# Single replacements in a nanobody against a virion structural protein

The target is a virion structural protein; the sequence may cover just one of its domains.

Target sequence: MIHNPKVHGPLLRVKSHYNLSSNDFVVTGMAALAVSVRRQIDPQHISISIKKDVWDKLIAKYPNLKAETVKNSIRNQRYIRLLSDVYAECEDVPSKDINWYSGYQFLKANVLKKELIGLRAEATKKKNQEFYDKLLEQFK

Starting nanobody, the first reference: EVQLVESGGGLVQAGGSLGLSCSASGLTFSWRARGWYRQAPGKQREFVARISGGGSTDYADTVKGRFTISRDNAKNTVYLQMNSLKPEDTAVYYCSSSSGFFVLYWGQGTLVTVSS

The predicted pose of the binder on its target:
């Protein structure tokens, strides 16, 4: 069982609403980080990656789904909102980068860490640097 | 270090075509989504096109049917073919790569000027 209700709750709701199985998506981003480090971090939004074949079926079944840009201080990425707090991208995450935990697929901790190291290296604003440093400390 | 480098910008007459490319180095994972955005003088940067690692594409309504995004994962390169160009397409075009965590890496941009 995922012991973070701010991750587990939204995942249950998205599966029910869209009739998805746990095999259909990979949890990524802050939600995957929170589970990987086993801390009660509020990811605020759940990001998932869906392979193209499942993605195409989902879009065909729910034609009202629309890509949108999530706006906050560090985001300018375009993805589809499945629920108020669950966002999806069409990405084919290789099986070697996926970890199974409590019946869900998660992006592996080493992938998350490598991506955070890259983001930290490119960050120029002190607030963003401090944010990434705080997240990277979670893997120690 | 992640570096995204756009090329192919220039001056083109309305109705013409132009192909942009963006090579990448230092990307952690090649399966991340790539994209194009643009910023016209005095306007905010806006979405143009996106292509997932699996090849799924998404376009802004203003460019659908005229622009085509594609990628070559072996070359870590993403392309934007722009046809039937209009003066309203004049902008600095930026390529992007997803890094996870809802954050994008950005290139330095290439200027496209469409004359009437």
């Amino acid at each position: 069982m995922i012991h973070n209700p701010k991750v587990h709750g939204p995942l249950l709701r998205v599966k029910s609403h869209y009739n998805l199985s746990s095999n259909d998506f990979v949890v990524t981003g802050m939600a995957a980080l929170a589970v990987s480090v086993r801390r009660q971090i509020d990811p605020q939004h759940i990001s998932i990656s869906i392979k193209k074949d499942v993605w195409d079926k989902l879009i065909a079944k729910y034609p009202n789904l629309k890509a949108e840009t999530v706006k906050n201080s560090i985001r300018n990425q375009r993805y589809i909102r499945l629920l108020s707090d669950v966002y999806a991208e069409c990405e084919d995450v290789p099986s070697k980068d996926i970890n199974w935990y409590s019946g869900y697929q998660f992006l592996k901790a080493n992938v998350l860490k490598k991506e955070l190291i890259g983001l930290r290296a490119e960050a120029t604003k002190k607030k963003n640097q401090e944010f990434y440093d705080k997240l990277l400390e979670q893997f120690k | 270090e992640v570096q995204l480098v756009e090329s192919g910008g220039g001056l083109v007459q309305a109705g013409g075509s132009l192909g942009l490319s963006c090579s990448a180095s230092g990307l952690t994972f090649s399966w991340r989504a790539r994209g194009w955005y643009r910023q016209a003088p005095g306007k905010q940067r806006e979405f143009v096109a996106r292509i997932s690692g699996g090849g799924s594409t998404d376009y802004a309504d203003t460019v659908k049917g005229r622009f085509t995004i594609s990628r070559d994962n072996a070359k870590n390169t993403v392309y934007l073919q722009m046809n039937s160009l209009k003066p309203e397409d004049t902008a600095v075009y930026y390529c992007s790569s997803s890094s996870g965590f809802f954050v994008l890496y950005w290139g330095q941009g290439t200027l496209v000027t469409v004359s009437s």

Every structure here is modelled and every verdict on binding comes from computed interface scores, not from laboratory measurements.

## 1. G to D at position 53

This replacement in CDR2 of the binder is predicted to be strongly deleterious. In the reference, G53 only grazes the target's C90, beside the acidic residues E91 and D92. With D53 the model no longer settles on a trustworthy placement of the binder, so there are no new contacts to compare. A likely reason is size: glycine has no side chain, and this spot may have little room for one. The reference stays as it was.

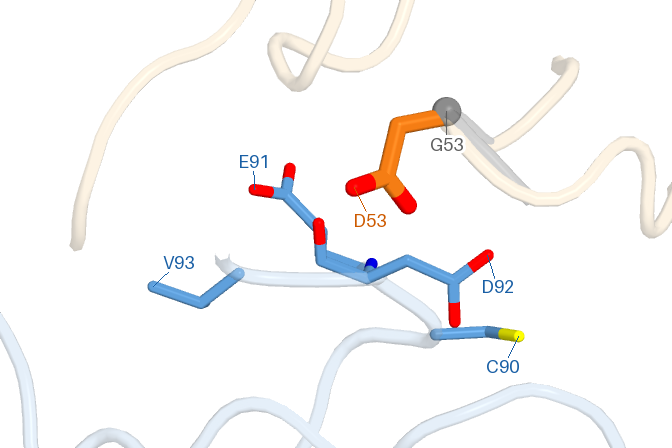
G53D laid onto the earlier design's pose, with the old side chain in gray, the new one in orange and the target's C90, E91, D92 and V93 in blue. Only one of the repeated predictions is pictured each time, with dashes for its possible hydrogen bonds; a bond that most other predictions lack is treated as absent in the text.

## 2. S to K at position 98

Putting K at this CDR3 position of the binder is predicted to be strongly deleterious. S98 is a small residue that sits lightly against the target's Q77 and E91. K98 is longer and positively charged, which might seem to suit E91, yet the model finds no dependable placement for this design. Without one, the contacts can't explain the result; the extra length may simply not fit. The reference is unchanged.

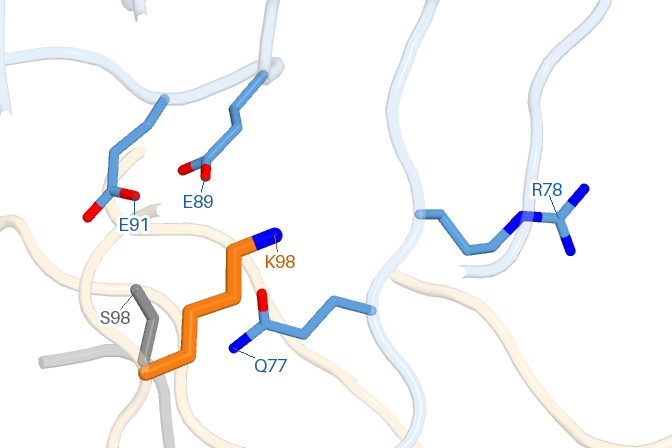
S98K, with the target's Q77, R78, E89 and E91.

## 3. G to R at position 53

The design with R at position 53 is predicted to be deleterious, though less severely than the one with D there. R53 makes no lasting contact with the target, and nearby the side chain of S52 loses its hydrogen bond to the backbone of C90. D and R carry opposite charges and both do poorly, so charge alone is a weak explanation. The shared feature is a side chain where glycine has none, which again points to limited space. G53 remains in the reference.

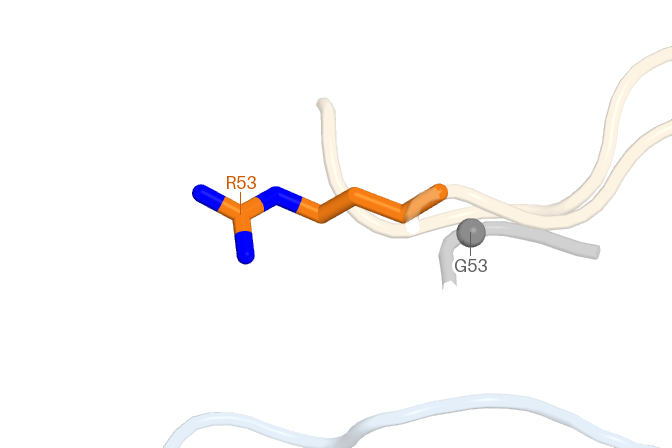
G53R, with no target residue close enough to be drawn.

## 4. V to E at position 103

This CDR3 replacement is predicted to be neutral. In the reference, V103 rests against the target's I74 and L119. E103 gives up I74 but keeps L119, reaches R75 and Y132, and forms a hydrogen bond with Y132. Elsewhere, S99 loses its contact with L119, while E1 of the binder no longer sits near the like-charged E122 of the target. The new polar contacts may roughly pay for the lost greasy one. With no gain predicted, the reference keeps V103.

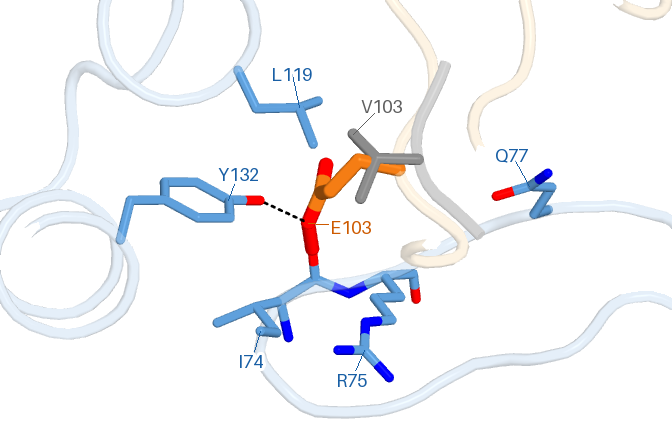
V103E, with the target's I74, R75, Q77, L119 and Y132.

## 5. Y to F at position 105

Replacing Y with F here, near the end of CDR3, is predicted to be beneficial. The only chemical difference is the loss of a hydroxyl group. Y105 packs against the target's G118, L119 and E122 and hydrogen-bonds to the backbone of L119. F105 loses that hydrogen bond, keeps all three packing contacts and adds E115.

Other parts of the binder move too: L27 now touches K114, and R50 packs on R78 and hydrogen-bonds to its backbone, while S99 loses L119. One plausible reading is that a less polar ring suits this mostly packed position better. The reference now carries F105.

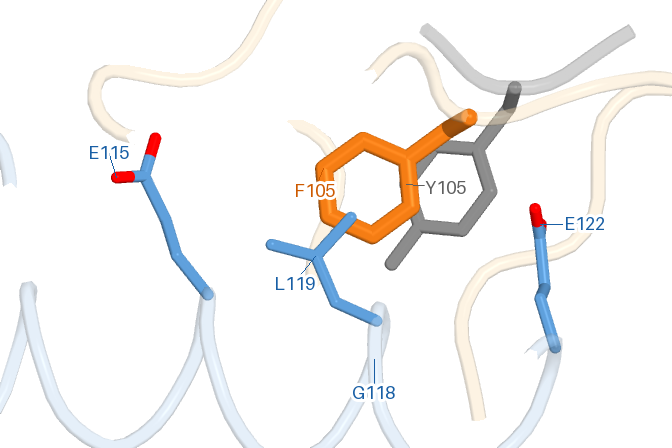
Y105F, with the target's E115, G118, L119 and E122.

## 6. S to Y at position 99

Y at this CDR3 position is predicted to be strongly deleterious. In the reference, the backbone of S99 hydrogen-bonds to the target's Q77 and Y79. The design with Y99 loses both bonds, and its large ring lies against E115 and L119 instead. The neighbors suffer as well: F105 loses its contact with E115, and the backbone of W106 loses its hydrogen bond to E122. The bulk of the new side chain probably disturbs how this stretch of the loop sits. S99 stays in the reference.

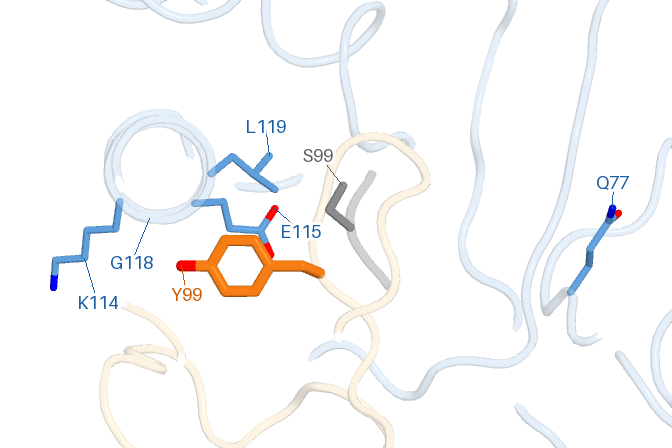
S99Y, with the target's Q77, K114, E115, G118 and L119.

## 7. F to M at position 101

In CDR3, M for F is predicted to be deleterious. F101 fills a largely hydrophobic patch of the target, touching G29, M30, L33, L112, E115, L116 and L119. M101 is also hydrophobic, but it keeps only G29, M30, L116 and L119. A flexible, unbranched chain seems to cover this patch less fully than an aromatic ring does. The reference keeps F101.

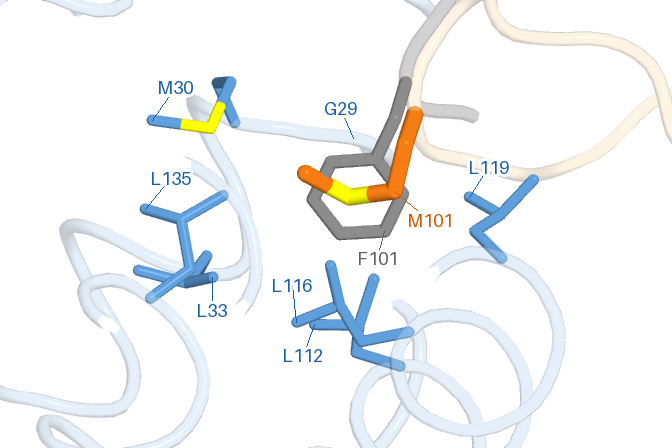
F101M, with the target's G29, M30, L33, L112, L116, L119 and L135.

## 8. S to R at position 99

A second replacement at position 99, this time to R, is predicted to be strongly deleterious. The reference residue offers backbone hydrogen bonds to Q77 and Y79. The target has acidic residues in this region, including E89, E91 and E115, so a positive charge could look attractive. Even so, the model gives no reliable placement for the design, and its contacts can't be read. Y and R differ in charge but are both much larger than S, so size is the simpler suspect. The reference does not change.

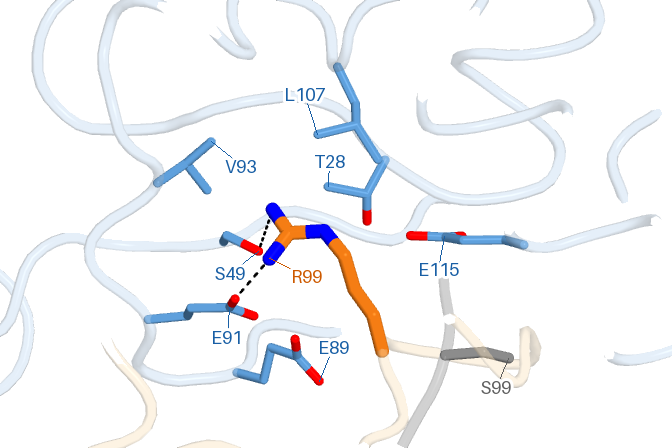
S99R, with the target's T28, S49, E89, E91, V93, L107 and E115.

## 9. W to K at position 31

K in place of this CDR1 tryptophan is predicted to be strongly deleterious. W31 lays a broad aromatic surface against the target's E91, V93, P94 and L107. K31 could in principle attract E91, but it has no ring to cover V93, P94 and L107, and the model can't place the design with confidence. Loss of that hydrophobic surface is the likeliest cause. W31 stays.

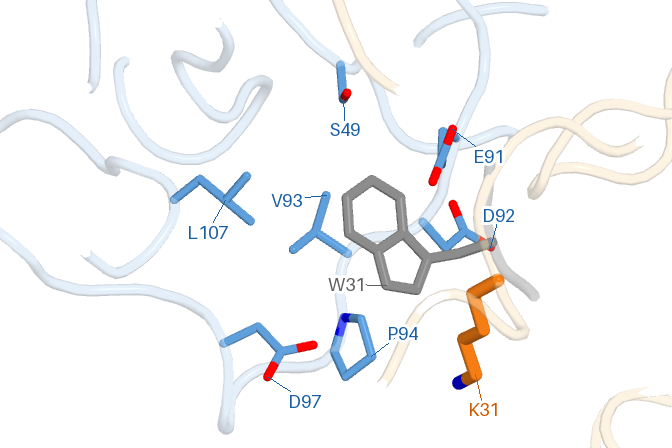
W31K, with the target's S49, E91, D92, V93, P94, D97 and L107.

## 10. G to L at position 100

This CDR3 replacement is predicted to be neutral, although the binder shifts on the target. G100 makes only slight contacts with the reference's surroundings, among them T28, G29, M30 and E115 of the target. L100 packs on Y79, Y87 and E89, and its backbone hydrogen-bonds to R75 and E89.

Around it, V2 gains K114, W31 gains a hydrogen bond to D97, and Y37 gains S73. In exchange, R50 loses its contacts with R78, and the backbone of A33 loses its hydrogen bond to E91. Because so much moves together, the contacts don't show what sets the balance. The reference keeps G100.

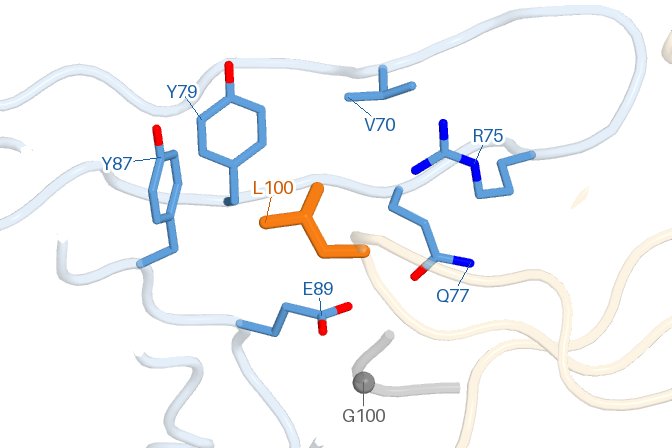
G100L, with the old binder laid onto the new pose and the target's V70, R75, Q77, Y79, Y87 and E89.

## 11. F to G at position 102

Removing the whole side chain at this CDR3 position is predicted to be beneficial. F102 touches the target's H45, S47, R75, Y79 and Y87, and all of that packing goes. In its place, the backbone of G102 forms hydrogen bonds with the backbones of N76 and Q77, and another with Y79.

Elsewhere, F29 gains K114 and V103 gains I74, while R50 loses its hydrogen bond to the backbone of R78. Without the bulky ring, the loop may be able to bring its backbone closer to the target. The reference now carries both F105 and G102.

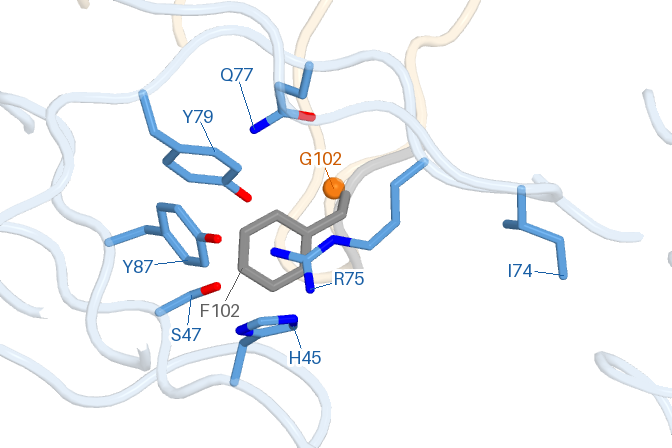
F102G, with the target's H45, S47, I74, R75, Q77, Y79 and Y87.

## 12. S to T at position 99

T is only slightly larger than S, and the replacement is predicted to be neutral. In the current reference, the backbone of S99 hydrogen-bonds to Q77 of the target. T99 keeps that bond and adds packing on E115 and L119, yet the added contact brings no predicted gain. Compared with Y and R, the modest size of T probably explains why it is tolerated here. The reference keeps S99.

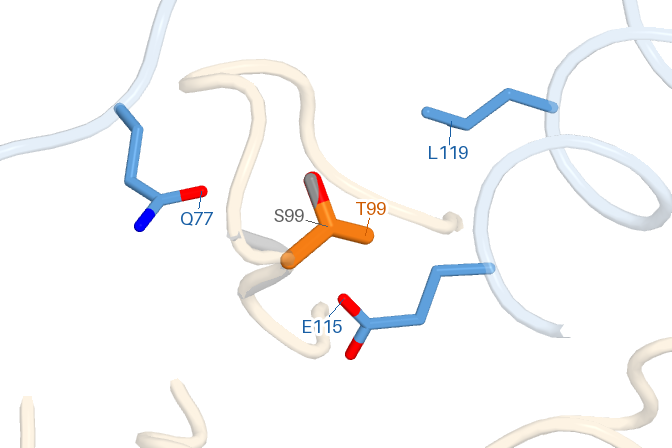
S99T, with the target's Q77, E115 and L119.

## 13. R to Y at position 32

Exchanging this CDR1 arginine for Y is predicted to be strongly deleterious. R32 forms salt bridges with two acidic residues of the target, E91 and E115. Y32 still packs on E115 and hydrogen-bonds to it, but it loses E91 altogether, and F105 loses its contact with E115. An uncharged side chain can't replace a positive one between two negative partners, which likely accounts for much of the drop. R32 stays in the reference.

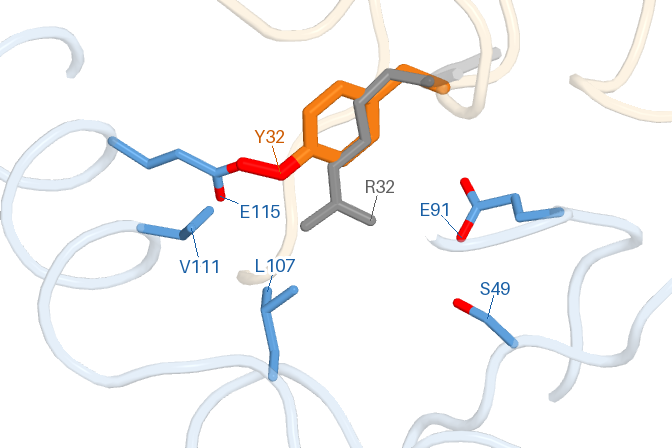
R32Y, with the target's S49, E91, L107, V111 and E115.

## 14. G to S at position 100

S at position 100 is predicted to be neutral. The backbone of G100 hydrogen-bonds to the backbone of G29 and to E115 on the target. S100 keeps both bonds and adds a hydrogen bond from its side chain to E115. That addition earns nothing in the prediction, perhaps because the backbone already serves E115. The reference keeps G100.

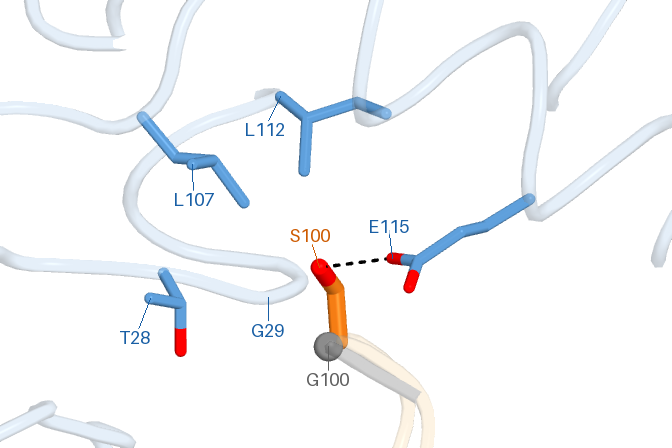
G100S, with the target's T28, G29, L107, L112 and E115.

## 15. F to Y at position 105

This replacement restores the original tyrosine, now with G102 in place, and is predicted to be deleterious. F105 packs on E115, G118, L119 and E122. Y105 keeps only G118 and L119, and gains a hydrogen bond to the backbone of E115. As in the earlier exchange at this position, the tyrosine's hydrogen bond doesn't seem to make up for the poorer packing. The reference keeps F105.

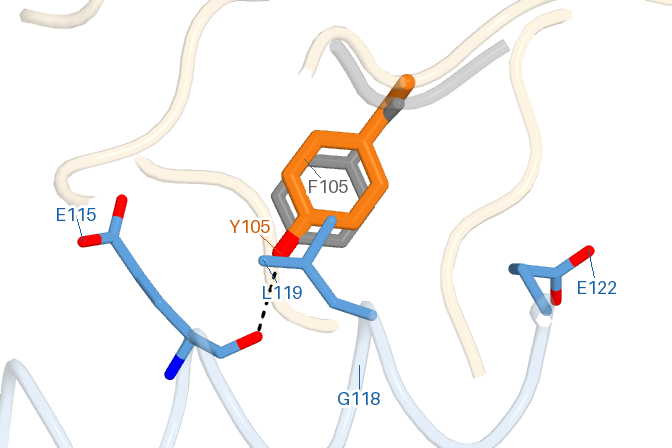
F105Y, with the target's E115, G118, L119 and E122.

## What this target wants from a binder

The best design overall carries two replacements, Y105F and F102G, and is predicted to be plainly better than the start, with moderate confidence in its interface.

Best design: EVQLVESGGGLVQAGGSLGLSCSASGLTFSWRARGWYRQAPGKQREFVARISGGGSTDYADTVKGRFTISRDNAKNTVYLQMNSLKPEDTAVYYCSSSSGFGVLFWGQGTLVTVSS

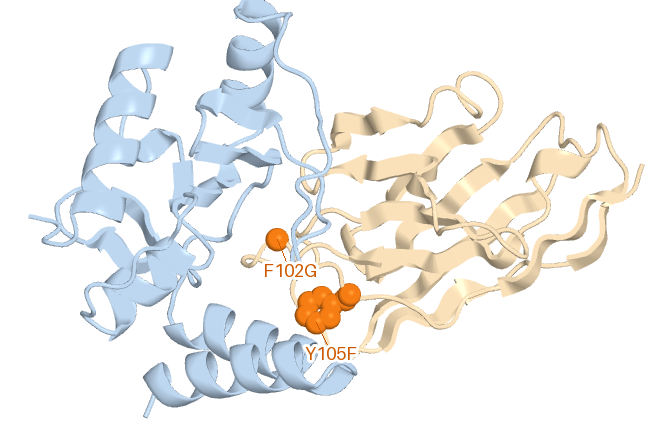
The whole complex, with the target in pale blue, the binder in pale orange and the side chains that differ from the start as orange spheres.

The predictions favor aromatic side chains at three binder positions. W31 covers V93, P94 and L107, F101 covers the patch around M30, L112, L116 and L119, and F105 packs beside G118 and L119. At 105, F is preferred to Y in both backgrounds tried. At 32, they favor a positive charge facing E91 and E115, with Y a poor substitute.

Other positions call for restraint. At 53, glycine is favored over both D and R. At 99, S and T do equally well while Y and R do badly, so a small residue is the safer choice. K at 98 also fares badly, though it is the only replacement tried there. At 102, glycine is favored over F, apparently because backbone hydrogen bonds are worth more than the ring's packing; no other small residue has been tested.

Positions 100 and 103 look more forgiving: S or L at 100 and E at 103 change little. They also show that an extra contact is no guarantee of a better prediction. The main things to avoid are bulk where the loops sit close to the target, and a charge put in place of an aromatic ring just because an acidic residue is nearby.